The surface that the binder covers on pyridoxamine 5'-phosphate oxidase from Burkholderiales is a hydrophobic patch of leucine, methionine and phenylalanine side chains, bordered by strands and loops with exposed backbone. The binder is a 63-residue minibinder that lays two helices across it.

Target sequence: MGPAHGLSQALHHLIHGQRTATLGTLDADGEVSLSRVPYAVDLQGSSLIIHISALAAHTVHLQRHPRASLLIAEREVDGASVHALPRVSIDVQAKTCTDKVHQRHAQACYLERFPEAESMMQLGDFRFVRLLPLGARQVAGFGAARSLDASAIAQILCMVA

Starting binder sequence: GRYHKVSEEKLEELAEEVVEVTRRKVKREVKEKGLDLSDEEIEERIEREAEENYAMALSYIYQ

Computed backbone of the complex, before any changes:
């Protein structure tokens, strides 16, 4: 069991243990815009699922430019070093769920994680978006950082913990 | 600037849809779970849950 296995376990724990991410999108002028999104993990599709409003700026940004970045980080703990905080940046391709099969699957994934969102699923201006990983940069702690290609991050999302 | 602002008309439309969706959900729950609630108790639950749902919807919009 090598050091890469421990990093993979840490990344799996981070992604499945957190509930929100910072989402970076490009606005119409090509400038970076940040927002915070809850996400679910889609094990079958090796992707992340978000539920976003047509009224939100990031939805319009993704329609124009469906490439984005996610930052997922552990919560800061009093007395712990912020410089070692576990975190990951994930490059993603966004695909809106437009057909019934993808919508039902995304809904199931999302409600499992966020059952309180059931009423939101009925609002006509909301949609599910799949975020397909293209690569990632992991920081697991001091001196513990690596880059991952699309295949590696997809495998880690679906690991059995 | 570039920080998005939703028109008052769109927010009013959203609020109306939130109430309608919430009403359907509460009435479905009352029936499916056999809840013994008066009409007044049902309306009070709808109002409370609609406020919560609207706040959630706004948080999705303004993130």
């Amino acid at each position: 069991m090598g050091p890469a296995h421990g990093l993979s376990q840490a990344l799996h724990h981070l992604i499945h243990g957190q509930r929100t991410a910072t989402l970076g999108t490009l606005d119409a002028d090509g400038e970076v815009s940040l927002s915070r999104v809850p996400y679910a993990v889609d094990l079958q599709g090796s992707s992340l699922i978000i539920h976003i409003s047509a009224l939100a700026a990031h939805t319009v940004h993704l329609q124009r430019h469906p490439r984005a970045s996610l930052l997922i980080a552990e919560r800061e703990v009093d007395g712990a070093s912020v410089h070692a905080l576990p975190r990951v940046s994930i490059d993603v391709q966004a695909k809106t769920c437009t057909d019934k099969v993808h919508q039902r699957h995304a809904q199931a994934c999302y409600l499992e994680r966020f059952p309180e969102a059931e009423s939101m699923m009925q609002l006509g201006d909301f949609r599910f978006v799949r975020l397909l990983p293209l690569g990632a940069r992991q920081v697991a702690g001091f001196g513990a950082a690596r880059s991952l290609d699309a295949s590696a991050i997809a495998q880690i999302l679906c690991m059995v913990a | 600037g570039r920080y998005h602002k939703v028109s008052e008309e769109k927010l009013e439309e959203l609020a109306e849809e939130v109430v309608e969706v919430t009403r359907r959900k509460v009435k479905r729950e009352v029936k499916e779970k056999g809840l013994d609630l008066s009409d007044e108790e049902i309306e009070e639950r709808i109002e409370r849950e609609a406020e919560e749902n609207y706040a959630m919807a706004l948080s999705y919009i303004y993130q």

Every structure and outcome here comes from computation, and none from experiment. At the start, the binder's first helix rests on target Leu55 and Leu123, and its second on target Met120 and Phe126. Each candidate is made from the baseline, the best design so far, and compared with it.

Is V6I predicted to strengthen or weaken binding to the target?

Prediction: Neither; binding stays about the same, and the baseline stands. In the binder's opening loop, valine and isoleucine both lean on target Leu55. Binder Ile61 gains a contact with target Ser53, to no evident benefit.

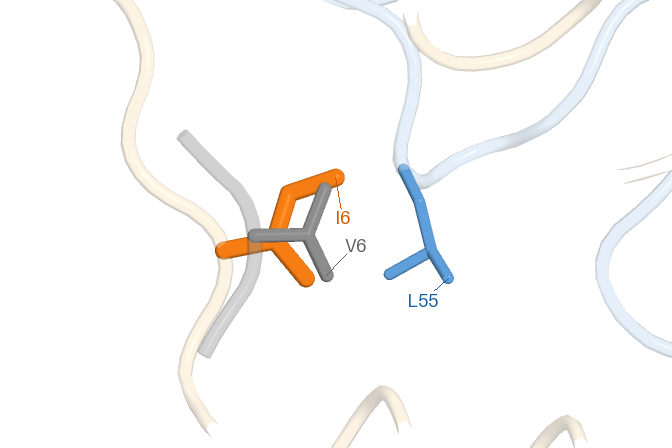
V6I is shown beside target Leu55, with the old side chain in gray, the new one in orange and the target in blue. Dashes in these pictures mark polar contacts in a single prediction; the text follows the consensus of the predictions, so the two can differ.

Could R2L/V6S/L14F/E17D boost the binder's affinity?

Prediction: No, it likely reduces binding, and the candidate is dropped. In the baseline, binder Arg2 and Glu17 hydrogen-bond to the backbone of target Val32 and Gly124, respectively, while Val6 meets target Leu55 and Leu14 grazes target Leu123. The candidate cannot be placed reliably, so its contacts are unknown and no single mutation can be blamed.

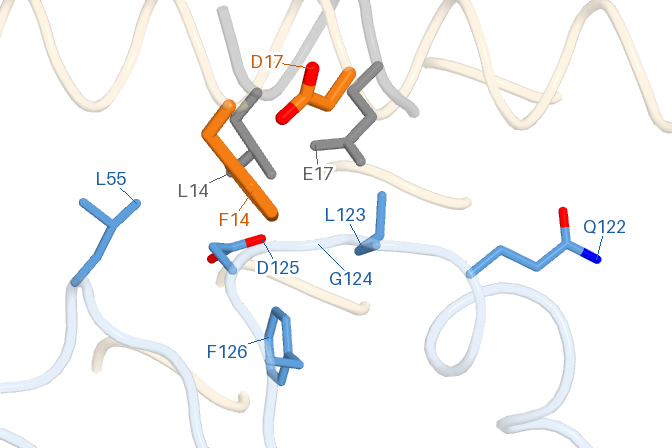
E17D and L14F are shown with target Leu55 and the stretch from Gln122 to Phe126.

Would the binder bind better or worse after E17R/M56V?

Prediction: Neither, it should be similar, so the baseline stays. The mutations reverse a first-helix charge near target Asp125 and shorten a second-helix side chain that lies on target Met120. A gain might offset a loss, but the modelled arrangement is too uncertain to tell.

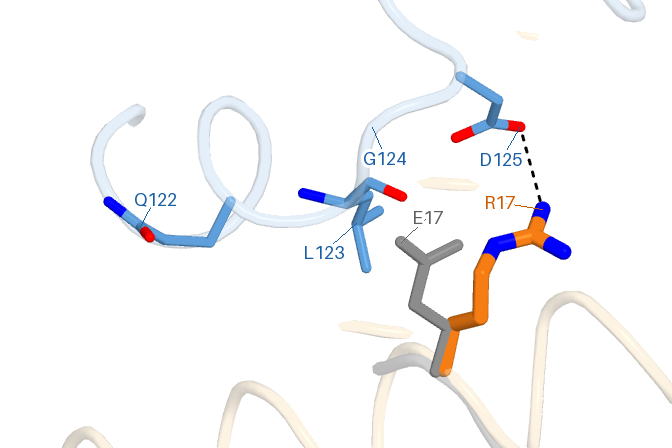
E17R is shown with target Gln122, Leu123, Gly124 and Asp125.

How does R28K fare against the target, compared with the baseline?

Prediction: It fares about equally and is not kept. Arg28, in the binder's first helix, forms a salt bridge with target Glu118, whereas lysine finds no lasting partner. The bridge seems to contribute little, as is common for charge pairs exposed to water.

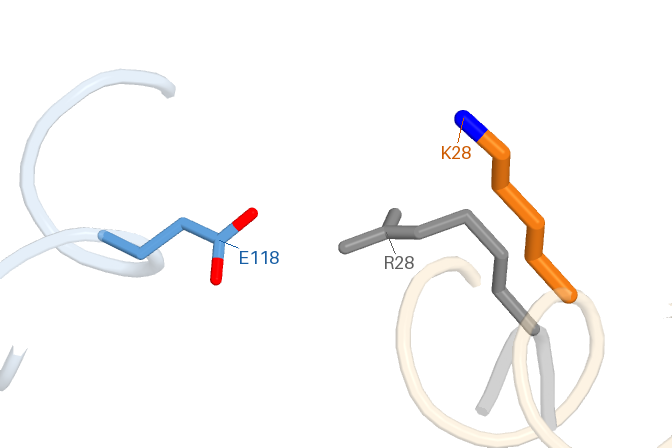
R28K is shown with target Glu118.

What's the verdict on E17D/Y60R?

Prediction: Favourable; binding improves, and this becomes the baseline. On the second helix, Tyr60 lies against target His51, Met120 and Phe126 and hydrogen-bonds to target Tyr110. Arginine keeps the Met120 and Phe126 contacts but bonds instead to the backbone and side chain of His51. Its long stem and polar tip plausibly suit the edge of a hydrophobic patch.

Binder Asp17 still meets target Leu123 and Gly124 and, in this model, avoids the like charge of Asp125. Binder Leu14 and Ile61 also pick up target Leu55 and Ser53, respectively. This candidate alone cannot divide the credit between its mutations.

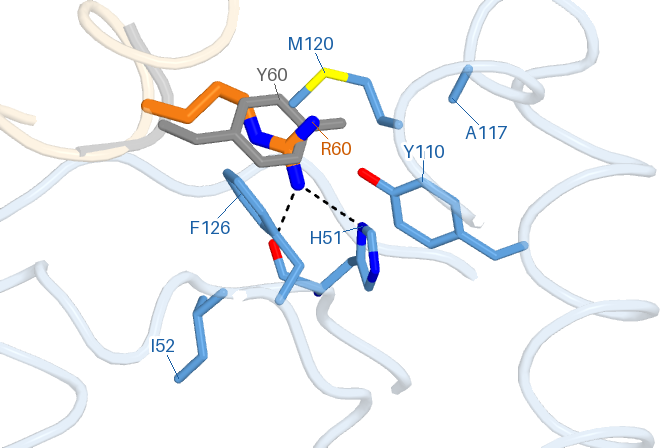
Y60R is shown among target residues including His51, Tyr110, Met120 and Phe126.

What's the binding outcome of N53L?

Prediction: A large improvement, which is carried forward. Asn53, on the binder's second helix, only brushes target Ser119 and Met120, while leucine settles against both and reaches Leu123. A nonpolar side chain of similar size probably covers this patch without the cost of burying an amide. The gain comes even though binder Arg60 loses its bond to the side chain of target His51.

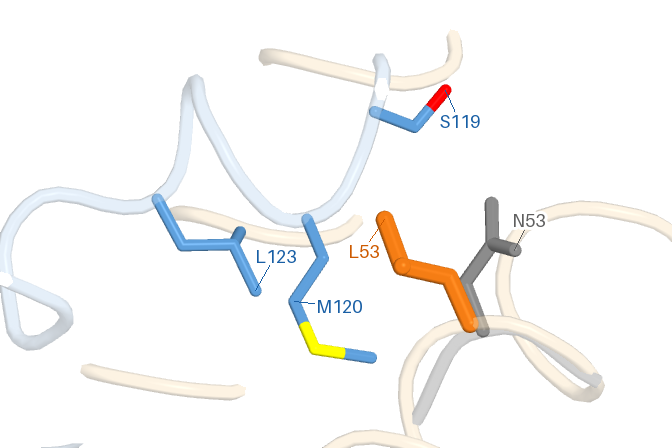
N53L is shown with target Ser119, Met120 and Leu123.

Is R2Y/D17F/M56F/Q63E expected to strengthen or weaken binding?

Prediction: It weakens binding greatly and is discarded. Aromatic rings replace binder Arg2, which pairs with target Asp27 and bonds to Val32, and binder Asp17, which bonds to target Gly124. Binder Met56 and Gln63 touch the target only lightly. Losing the polar anchors may matter, but no dependable model of the new complex shows which mutation hurts.

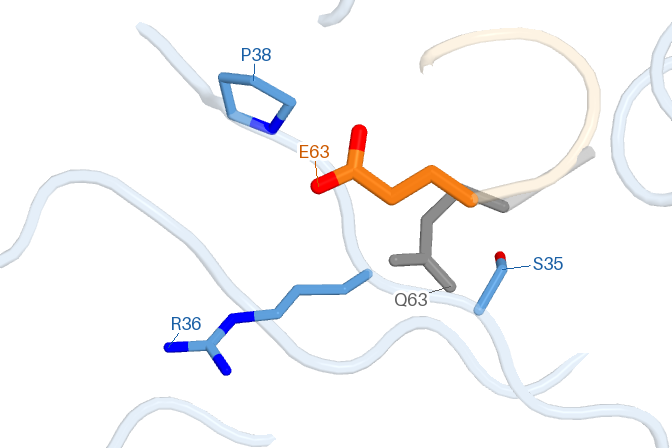
Q63E is shown with target Ser35, Arg36 and Pro38.

Could K10V/K25L tighten the binder's hold on the target?

Prediction: No, it likely loosens it, so both first-helix lysines stay. Val10 keeps the contact with target Leu55, and Leu25 presses on target Ser119, which Lys25 hardly reaches. However, binder Val6, Val21 and Ile61 lose their respective contacts with target Leu55, Ser119 and Ser53. Those losses may outweigh the local gain.

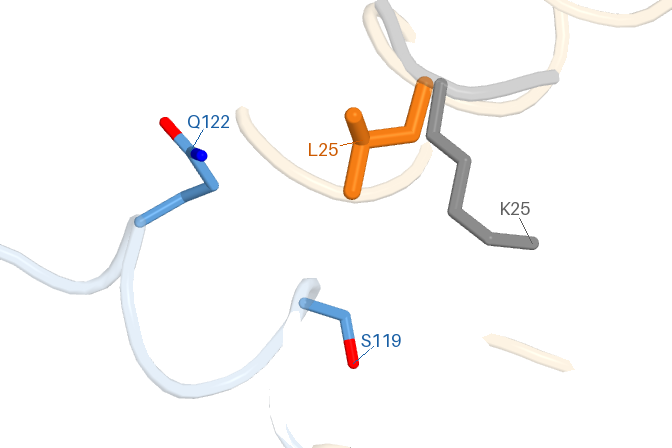
K25L is shown with target Ser119 and Gln122.

Would binding be better or worse after A57R/R60N?

Prediction: Much worse, apparently, and the baseline holds. Binder Ala57 sits against target Phe126, while Arg60 spans target Pro38, Met120 and Phe126 and bonds to the His51 backbone. A bulky charge at 57 could crowd the patch, and asparagine at 60 could fall short of it. Both ideas are conjecture, since the candidate has no trustworthy placement.

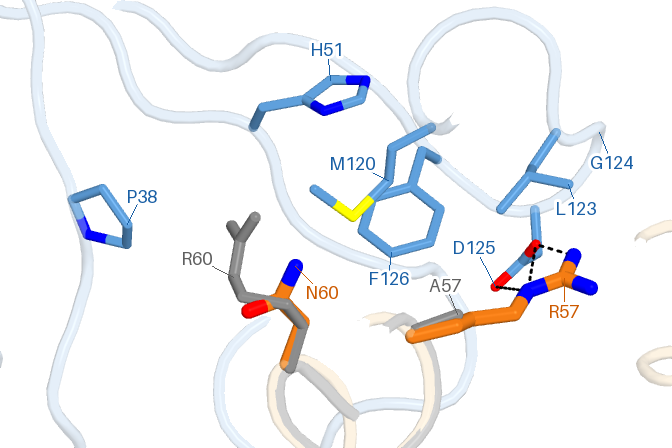
R60N and A57R are shown with target residues including Pro38, His51, Met120 and Phe126.

How does A57M compare with the baseline?

Prediction: It fares far worse and is set aside. Methionine keeps the contact with target Phe126 and adds Leu123, while binder Ile61 loses target Ser53. The likely lesson is that alanine lets the second helix sit close, and that extra bulk disturbs the fit even when it is hydrophobic.

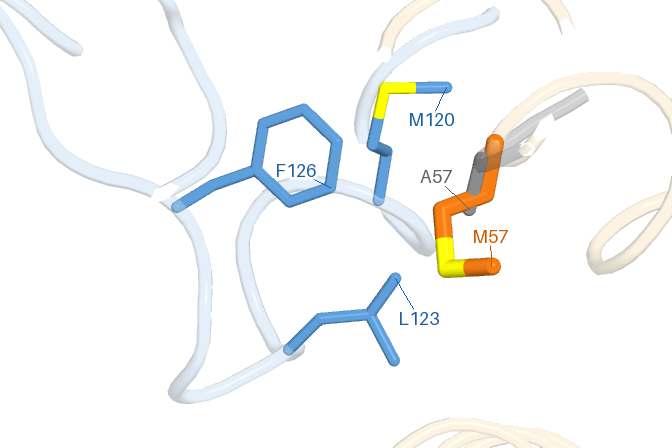
A57M is shown with target Met120, Leu123 and Phe126.

What's the verdict on D17E/R60Y?

Prediction: Unfavourable, with much weaker binding, so this return to two starting residues is rejected. Glu17 makes the same contacts as aspartate. Tyr60 still covers target Pro38, Met120 and Phe126 but lacks arginine's hydrogen bond to the His51 backbone, which may account for part of the drop.

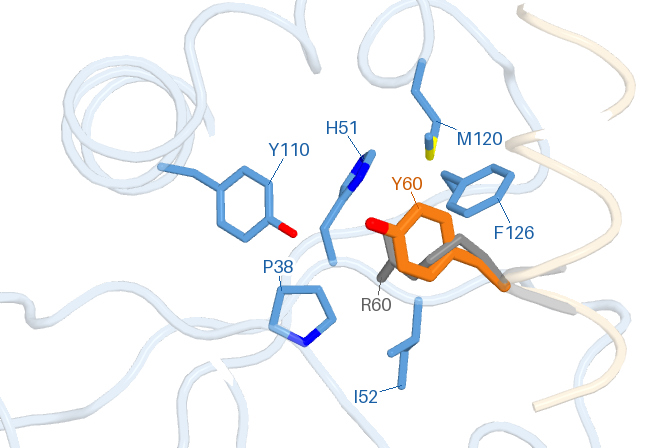
R60Y is shown with target residues including Pro38, His51, Met120 and Phe126.

What does A55G do to binding?

Prediction: No meaningful shift, and alanine stays. Position 55 of the binder lies in the second helix and makes no consistent contact with the target as either residue. Glycine tends to destabilize helices, but no penalty is evident here.

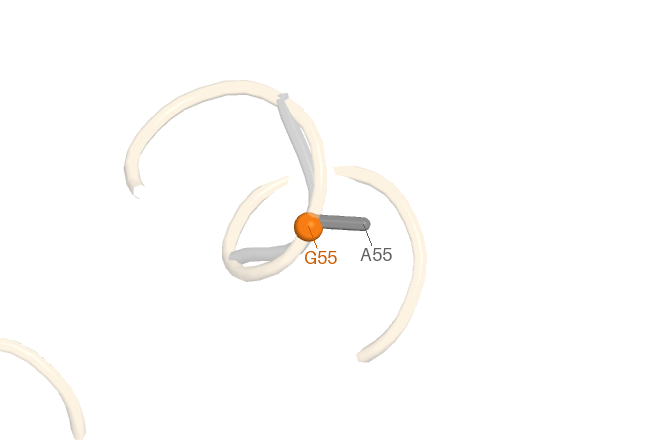
A55G is shown with no target residue close enough to draw.

Is D17E alone predicted to strengthen or weaken binding?

Prediction: It weakens binding, so Asp17 remains. Both acids rest on target Leu123, bond to the Gly124 backbone and lie near Asp125, so the local contacts do not explain the difference. Elsewhere, binder His4 loses touch with target Ala56. The drop is smaller than with D17E/R60Y, which suggests that Asp17 and Arg60 each contribute.

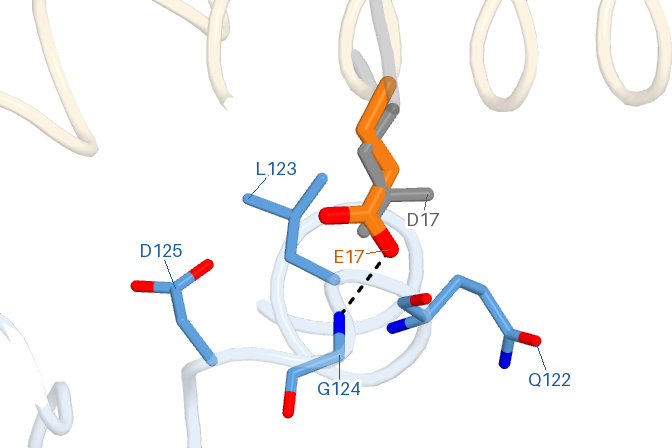
D17E is shown with target Gln122, Leu123, Gly124 and Asp125.

Could G1N/Y3F/E20A/Q63G boost affinity for the target?

Prediction: Yes, it likely does, and all four mutations enter the baseline. Binder positions 1, 3 and 20 have no stable target contact before or after. At the binder's tail, Gln63 only skims target Leu34, Ser35 and Arg36, whereas Gly63 forms a backbone-to-backbone hydrogen bond with Arg36. Meanwhile, binder His4 gives up its bond to the backbone of target Leu55 and its contact with Ala56. Glycine's flexibility may help the tail reach the strand, though its effect is not isolated.

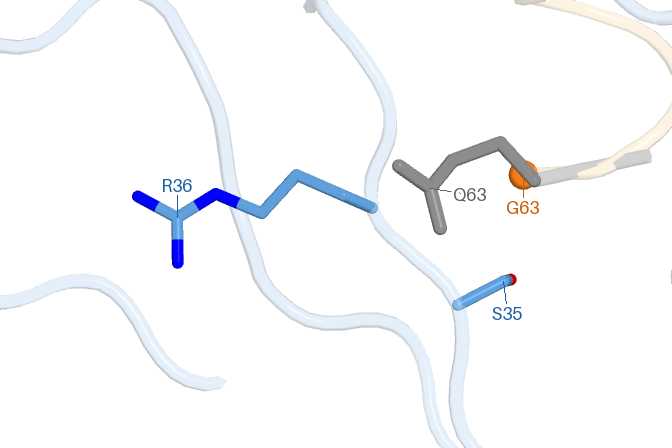
Q63G is shown with target Ser35 and Arg36.

Would the binder do better or worse with V18I/M56Y/R60F/G63D?

Prediction: It should bind far worse, and the baseline is unchanged. Ile18 still meets target Leu123, Tyr56 still meets Met120, and Asp63 keeps the backbone bond to Arg36. Phe60 covers the same target residues as arginine but cannot bond to the His51 backbone, echoing Tyr60. Binder Leu53 also loses target Leu123. These losses are plausible causes, and they seem uncompensated by binder Leu14 reaching target Asp125 or by Asp17 moving clear of that charge.

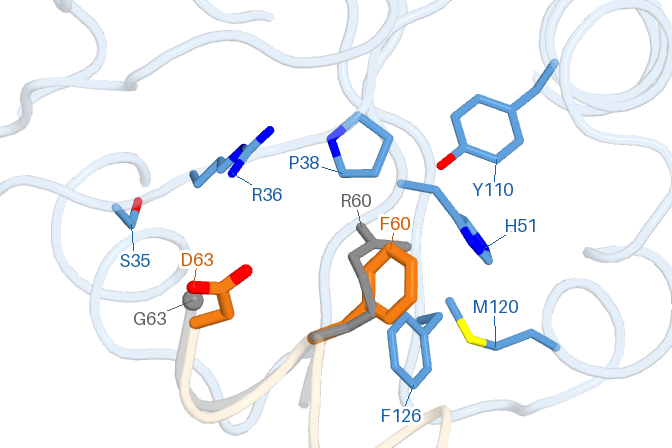
R60F and G63D are shown with target residues including Arg36, Pro38, His51, Met120 and Phe126.

How does E40K fare next to the baseline?

Prediction: About equally, so it is not adopted. Neither glutamate nor lysine at this second-helix position engages the target in a sustained way, which probably explains why reversing the charge matters so little.

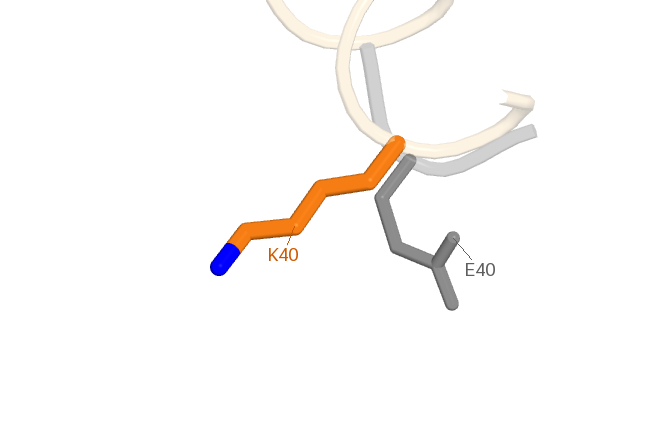
E40K is shown without target residues, as none lies near enough.

The best design overall carries G1N/Y3F/E17D/E20A/N53L/Y60R/Q63G. It is predicted to bind far better than the starting design, and its interface is modelled with confidence.

Final binder sequence: NRFHKVSEEKLEELAEDVVAVTRRKVKREVKEKGLDLSDEEIEERIEREAEELYAMALSRIYG

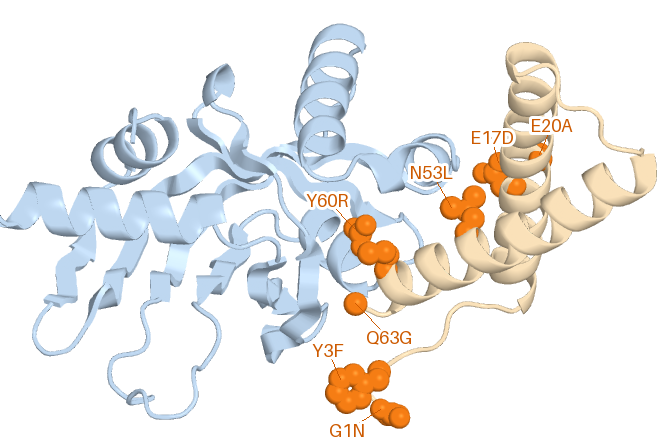
The whole final complex is shown with the target in pale blue, the binder in pale orange and the side chains that differ from the start as orange spheres.

The predictions favor a binder that fits closely over target Met120, Leu123 and Phe126. On the second helix, that means leucine at 53, the clearest single gain, and a small alanine at 57, with Met56 alongside. At 60 they favor arginine, which both covers the patch and bonds to the backbone of target His51. On the first helix, aspartate is preferred to glutamate at 17, while Val18 and Val21 rest on target Leu123.

Around this core, binder Val6, Lys10, Leu14 and Ile61 surround target Leu55, and Arg2 holds target Asp27 and Val32. Gly63, favored as part of a group of mutations, bonds to the backbone of target Arg36. The changes tried at binder positions 28, 40 and 55 offer little. The predictions argue against bulk at 57, against aromatic replacements at 60 that give up the backbone bond, and against adding hydrophobic contacts at the expense of the existing fit.